A cysteine sits in the long, proline-rich loop near the end of the target chain, at one side of a site that also spans helices and a pair of strands. The target is an HTH arsR-type domain-containing protein from Anaerolinea thermolimosa, and the binder is a helical minibinder of 94 residues.

Target sequence: MITFMDANISSEPVAISTLSVFFDAIGQPTRLKILLTIGKGEACVCHLESRLGIRQAVISQHLMVLRDIQLVEAERSGRNIFYHLTHPEIIEPIIRLGEILGIPAEELLSLSQKPYPGCPCPQCNPSENPLLSCARKPSEPNHTHSS

Starting binder: QLEFTEEWGRRQMEFAAEQAEWVLEAKKDPEVPPEDVEGAFRQLFYNNIYIAADKEVPKKVRKYIVRQLKELLKKMKDFESYKEVLEELDKLEQ

In silico complex, binder last:
């Protein structure tokens, strides 16, 4: 009976799983902040580090999770790798959920505003020498911290 | 808290290799200014050097990342910052 087999192929479990995967990904506070910081535009890793105060290893791992579920893509643009949302239209529902929970839209939207003061990224600090803005050496290894 | 697993390290280095190809392709493109190519080279390596310097990343994973970055760097010797990057990677191997 084809109808019974068609019901077994129903997208009901896939539909719930899709939403569950999405909410699990953005329910993590750091990933939510990253998503809102990218917003409807784009951001490089050094902007995310500067804006959120989060180490690059942590950002890299969260971006890998977001890339795995195709919420974020990376693209080379000029001298930098930038990340953008694959579906920037998800920002509006997130802002609306925040409003329902009593969070002003401006507070959430402020994460994606540029320039961010003191951020060395090429969009916040379009310096003539971009080689220095996001690609400087680590601070000299702090051997004194271990002594 | 996230786990900095060996699989994560492998996938991070696969992504680095992909980015390296973007940089090498940009180097061949006469429409791309040379300073943009050099900047992309530096960003590729220093982003991953910051990761490999992070002591919250397990030592085994950090060593893997450094090894993979040095292998990748062998394909990219014609960059102004090559020697500087190699020196930073050598420091991390200690």
């Amino acid at each position: 009976m084809i109808t019974f087999m068609d019901a077994n192929i129903s997208s009901e479990p896939v539909a719930i799983s899709t939403l569950s995967v999405f909410f699990d990904a953005i329910g993590q506070p750091t990933r939510l902040k990253i998503l809102l910081t990218i917003g409807k535009g784009e951001a490089c890793v050094c902007h995310l580090e500067s804006r959120l105060g989060i180490r690059q290893a942590v950002i890299s791992q969260h971006l890998m999770v977001l890339r795995d579920i195709q919420l974020v893509e990376a693209e080379r643009s000029g001298r930098n790798i930038f990340y953008h949302l694959t579906h920037p239209e998800i920002i509006e529902p997130i802002i609306r959920l925040g409003e329902i929970l009593g969070i002003p839209a401006e507070e959430l939207l402020s994460l994606s505003q540029k320039p961010y003061p003191g951020c060395p990224c090429p969009q916040c600090n379009p310096s003539e020498n971009p080689l220095l803005s996001c690609a400087r050496k680590p601070s000299e290894p702090n051997h004194t911290h271990s002594s | 808290q996230l786990e900095f697993t060996e699989e994560w390290g492998r996938r991070q280095m696969e992504f680095a290799a992909e980015q390296a190809e973007w940089v090498l392709e940009a180097k061949k493109d006469p429409e791309v200014p040379p300073e943009d190519v050099e900047g992309a080279f530096r960003q590729l390596f220093y982003n991953n050097i910051y990761i490999a310097a992070d002591k919250e990343v397990p030592k085994k994973v950090r060593k893997y990342i450094v090894r993979q970055l040095k292998e990748l760097l062998k394909k990219m010797k014609d960059f102004e910052s090559y020697k500087e990057v190699l020196e930073e990677l050598d420091k991390l191997e200690q």

All structures and effects on binding here are computed, not measured, and may be mistaken. Each candidate mutates the parent, the best design so far, and is compared with it.

At the start, the binder's opening loop and first helix lie along the target from Ala57 to Asp68 and reach its strands. The second helix runs past the target's Arg79, Gln56 and long loop, which holds Cys134.

F4L/A26L leaves predicted binding about the same. In the binder's opening loop, Phe4 rests against the target's Ala57, Val58 and Gln61, whereas the smaller leucine finds no lasting contact. Position 26, in the first helix, only grazes the target with either side chain. Binder Trp8 gains contacts with the target's Ala57 and Ser60, which may compensate. The parent stays.

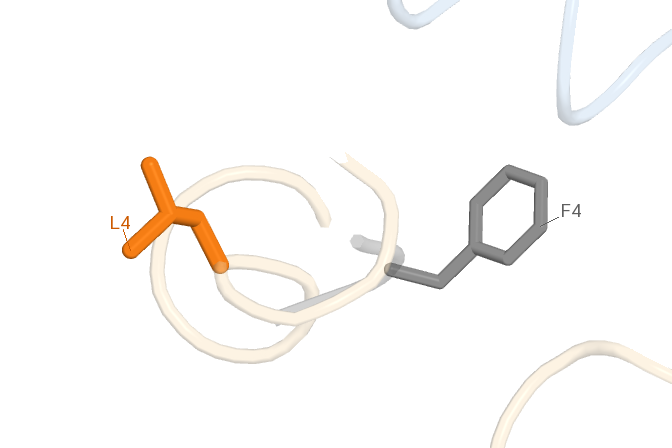
F4L, with the old binder laid onto the new pose, has the old side chain in gray and the new in orange; target residues, blue elsewhere, are too distant to draw. Each close-up shows one of several predicted models, with close polar atoms joined by dashes; some don't hold up in repeat predictions, and the text doesn't count them.

Y46D/E56Q is predicted to weaken binding and is dropped. Tyr46, in the binder's second helix, lies along the target's Ala135 to Pro138, while aspartate only brushes Ala135. Binder Arg42 also loses its hydrogen bonds to that loop's backbone. The binder's new Gln56, in a loop, hydrogen-bonds to target Arg55, so the lost aromatic surface seems the likelier cause.

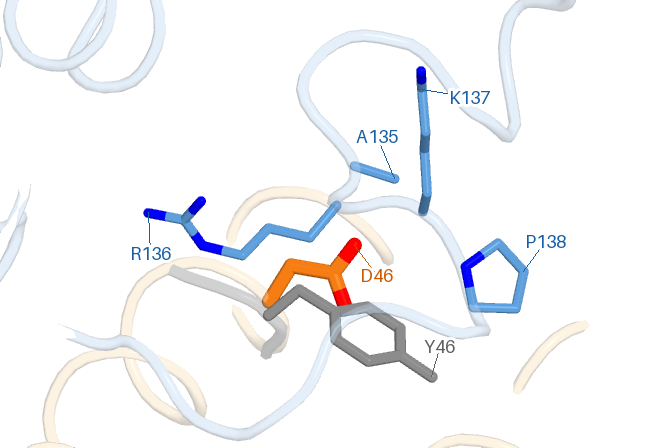
Y46D is shown with the target's Ala135, Arg136, Lys137 and Pro138.

I51K is expected to reduce affinity sharply. In the parent, which is retained, this second-helix isoleucine nestles against the target's Gln56 and Ala57. With lysine, the binder cannot be placed reliably, perhaps because a charged side chain is costly to bury there.

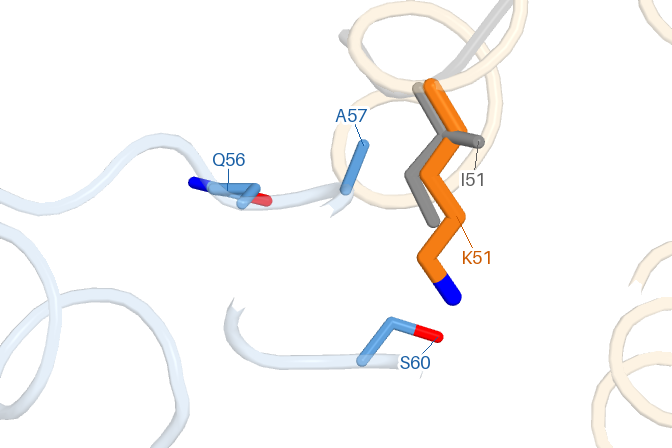
I51K, laid onto the parent's pose, appears beside the target's Gln56, Ala57 and Ser60.

Q19E outperforms in silico and becomes the parent. Glutamine and glutamate both touch target Ile81 from the binder's first helix, so that contact does not explain the gain. Binder Trp8 adds a hydrogen bond to target Ser60, and the negative charge may suit an arginine-rich surface, although no new salt bridge appears.

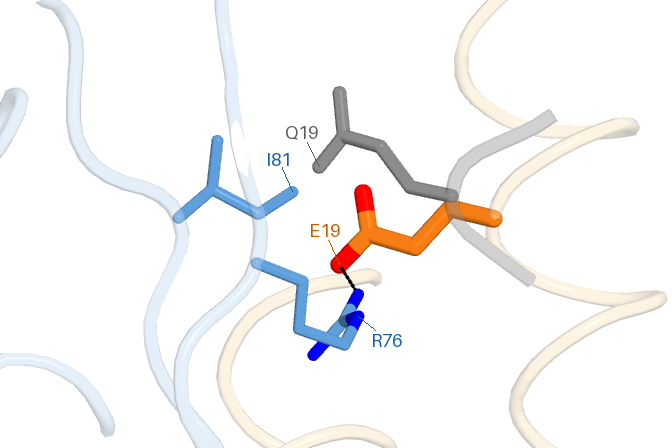
Q19E is shown with the target's Arg76 and Ile81.

With Q43N/I49M, both in the second helix, the prediction hardly moves. The shorter Asn43 keeps the hydrogen bond to target Asn80 and adds one to the Arg79 backbone, while Met49 sits more fully against target Pro138. Binder Arg42, however, loses its bond to the target's Ala135 backbone. Gains and losses appear to cancel, and neither mutation is kept.

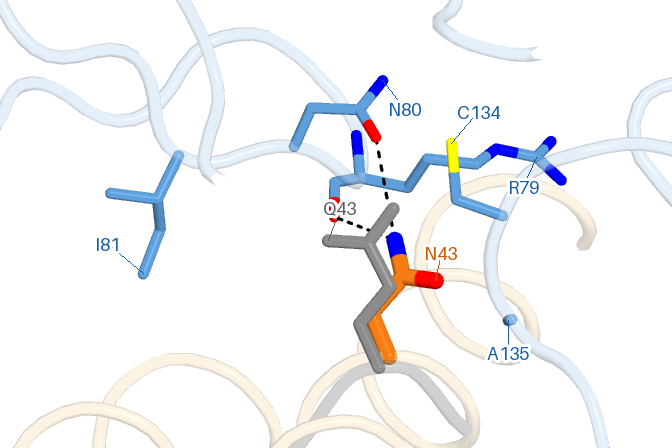
Q43N is shown among the target's Arg79, Asn80, Ile81, Cys134 and Ala135.

E3Q/N47L has no clear effect on expected affinity. Position 3, in the binder's opening loop, bonds to target Gln61 through backbone, which plausibly makes its side chain unimportant. In the second helix, Leu47 meets the target's Val45 and Gln56, where asparagine made only glancing contacts, but binder Trp8 loses its bond to target Ser60. The parent is unchanged.

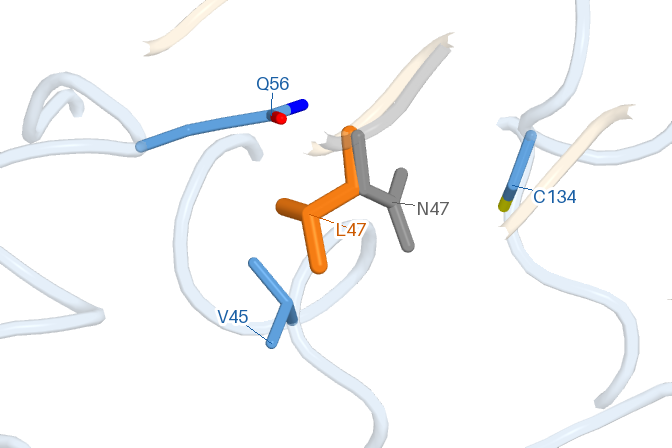
N47L appears with the target's Val45, Gln56 and Cys134.

N47Q/Y50S is predicted to improve binding, and both second-helix mutations are carried forward. The longer Gln47 settles against target Gln56, while Ser50 gives up the tyrosine's contact with that residue and keeps the one with target Pro138. A large ring is evidently dispensable at position 50, though neither mutation can be credited alone.

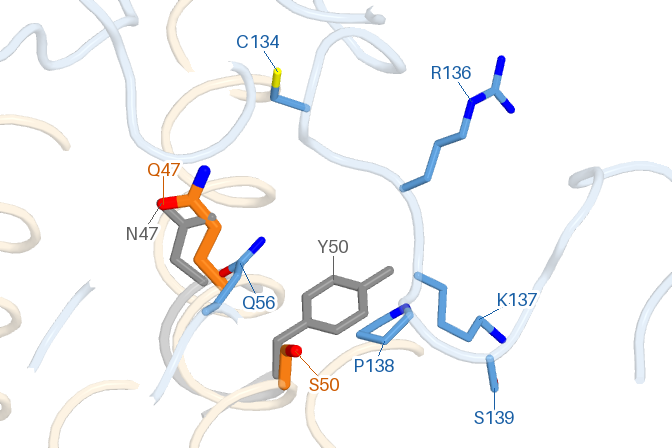
Y50S and N47Q are shown with the target's Gln56, Cys134 and Arg136 to Ser139.

F15S comes out level in the prediction and is not adopted. The first-helix phenylalanine leans on target Ile81, and serine makes no stable contact. That the loss goes unpenalized suggests this ring contributes little.

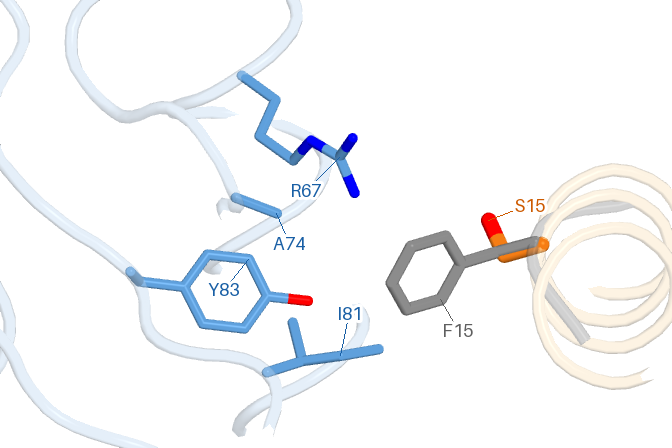
F15S is shown near the target's Arg67, Ala74, Ile81 and Tyr83.

V57Y is predicted to impair binding severely, so the parent stands. The valine, in the loop after the binder's second helix, just skims target Ala57. Tyrosine reaches in and hydrogen-bonds to the backbone of the target's Ala57 and Val58, but binder Trp8 and Gln12 both lose their bonds to target Ser60. The ring may be wedging the first helix out of position.

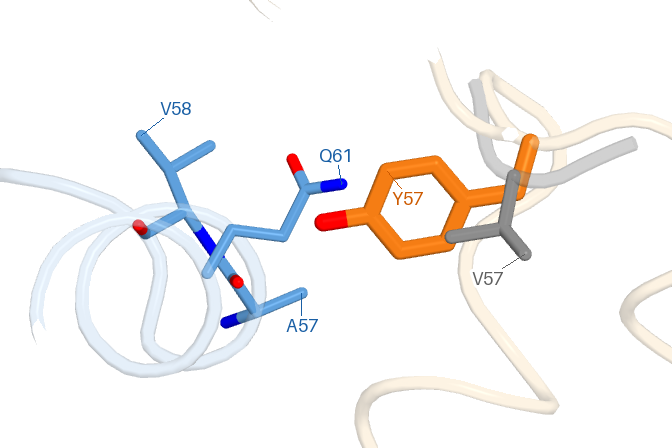
V57Y appears beside the target's Ala57, Val58 and Gln61.

For E35Q, expected affinity is essentially unchanged, and the mutation is set aside. Glutamate in the binder's second helix touches target Pro130, while glutamine only grazes Pro130 and Leu131. The charge seems to matter little at this edge.

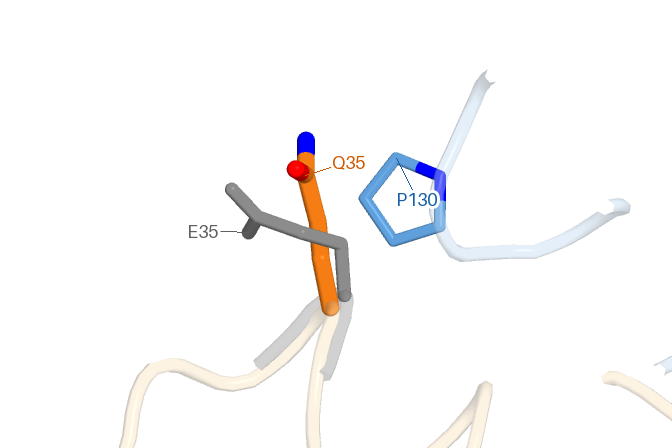
E35Q is shown with the target's Pro130.

R11M/D54E comes out far behind in the prediction and is discarded. In the first helix, Met11 keeps contact with target Met64 but cannot replace the arginine's salt bridge to Asp68. Glu54, in the loop after the second helix, still pairs with target Arg55. The binder shifts, bringing its Glu7 near the like-charged target Asp68 and loosening contacts with the target's Arg76, Arg79 and Ile81. The missing bridge is a plausible cause, though the longer Glu54 could contribute.

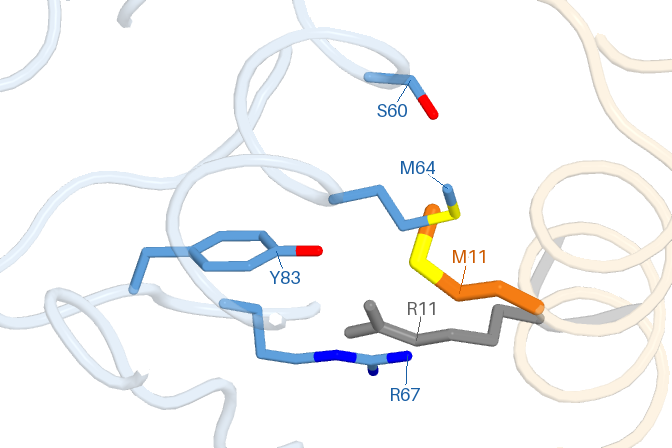
R11M, with the old binder laid onto the new pose, is shown with the target's Ser60, Met64, Arg67 and Tyr83.

I51L/E84D underperforms in silico by a wide margin and is not kept. Leu51 touches the target's Gln56 and Ala57 just as isoleucine does. In the binder's fourth helix, the shorter Asp84 loses glutamate's salt bridge to target Lys137. That loss may explain the drop, but a poorer fit of leucine's differently branched shape cannot be excluded.

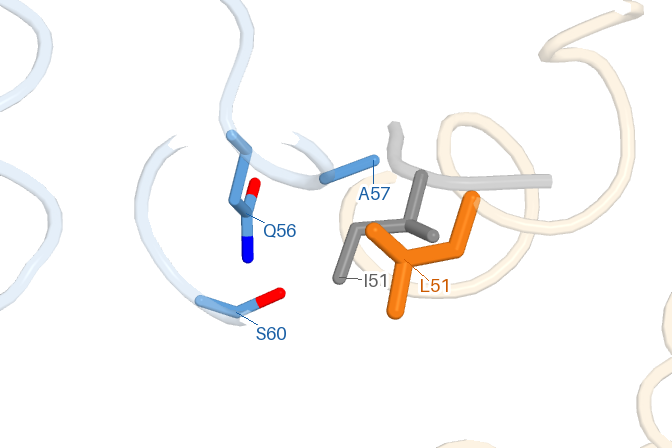
I51L appears with the target's Gln56, Ala57 and Ser60.

I49F is expected to reduce affinity, leaving the parent in place. Both side chains meet target Pro138 from the second helix, but the binder's neighboring Ser50 moves from Pro138 to target Gln56. Since methionine was tolerated here in a pair, the ring's rigid bulk may be the problem.

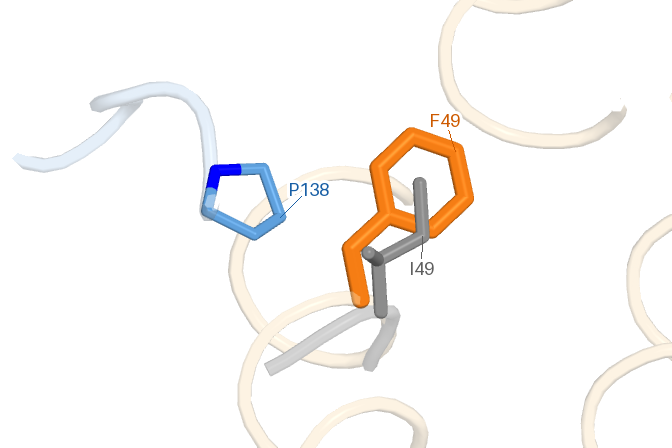
I49F is shown against the target's Pro138.

L2E/S50N is predicted to strengthen binding and gives the new parent. In the opening loop, Glu2 lets go of target Gln61 but stays against Val58 and His62, adding a hydrogen bond to the histidine. In the second helix, Asn50 touches the target's Gln56 and Pro138 and hydrogen-bonds to both the backbone and side chain of Arg136. Either set of new polar contacts could account for the gain.

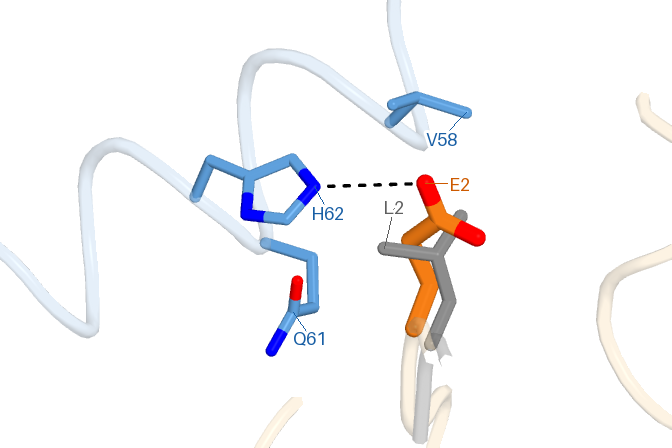
L2E is shown with the target's Val58, Gln61 and His62.

Y46H/D54R is predicted to weaken binding greatly and is dropped. No dependable pose emerges, so the explanation must come from the parent's contacts. Histidine offers less surface than binder Tyr46 to the target's Ala135 to Lys137, and arginine at binder position 54 would turn a salt bridge with target Arg55 into likely repulsion.

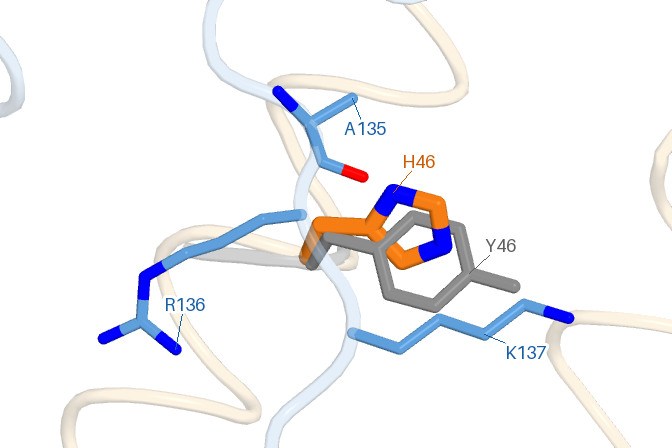
Y46H, laid onto the parent's pose, appears with the target's Ala135, Arg136 and Lys137.

The best design carries L2E/Q19E/N47Q/Y50N and comes out far ahead of the start in the prediction, with a confidently modelled interface.

Final binder: QEEFTEEWGRRQMEFAAEEAEWVLEAKKDPEVPPEDVEGAFRQLFYQNINIAADKEVPKKVRKYIVRQLKELLKKMKDFESYKEVLEELDKLEQ

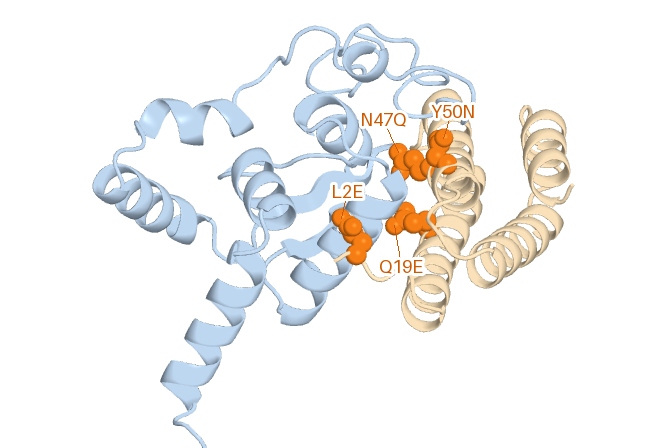
The final complex shows the target in pale blue and the binder in pale orange, with side chains that differ from the start as orange spheres.

Against this target, the predictions favor nonpolar contacts framed by matched charges. Binder Ile51 sits against the target's Gln56 and Ala57, Trp8 covers the helix around target Ser60, and Tyr46 lines the long loop. Binder Arg11, Asp54 and Glu84 pair with the target's Asp68, Arg55 and Lys137 and appear worth preserving, although each was changed only alongside another residue.

The favored additions are polar: glutamate at binder position 19 and, with credit shared within pairs, glutamate at 2 beside target His62, and glutamine at 47 and asparagine at 50 to hydrogen-bond with the long loop. Binder positions 15 and 35 look tolerant. The predictions argue against lysine at 51, aromatic bulk at 49 or 57 and, less certainly, a smaller residue at 46 or a positive charge facing the target's Arg55.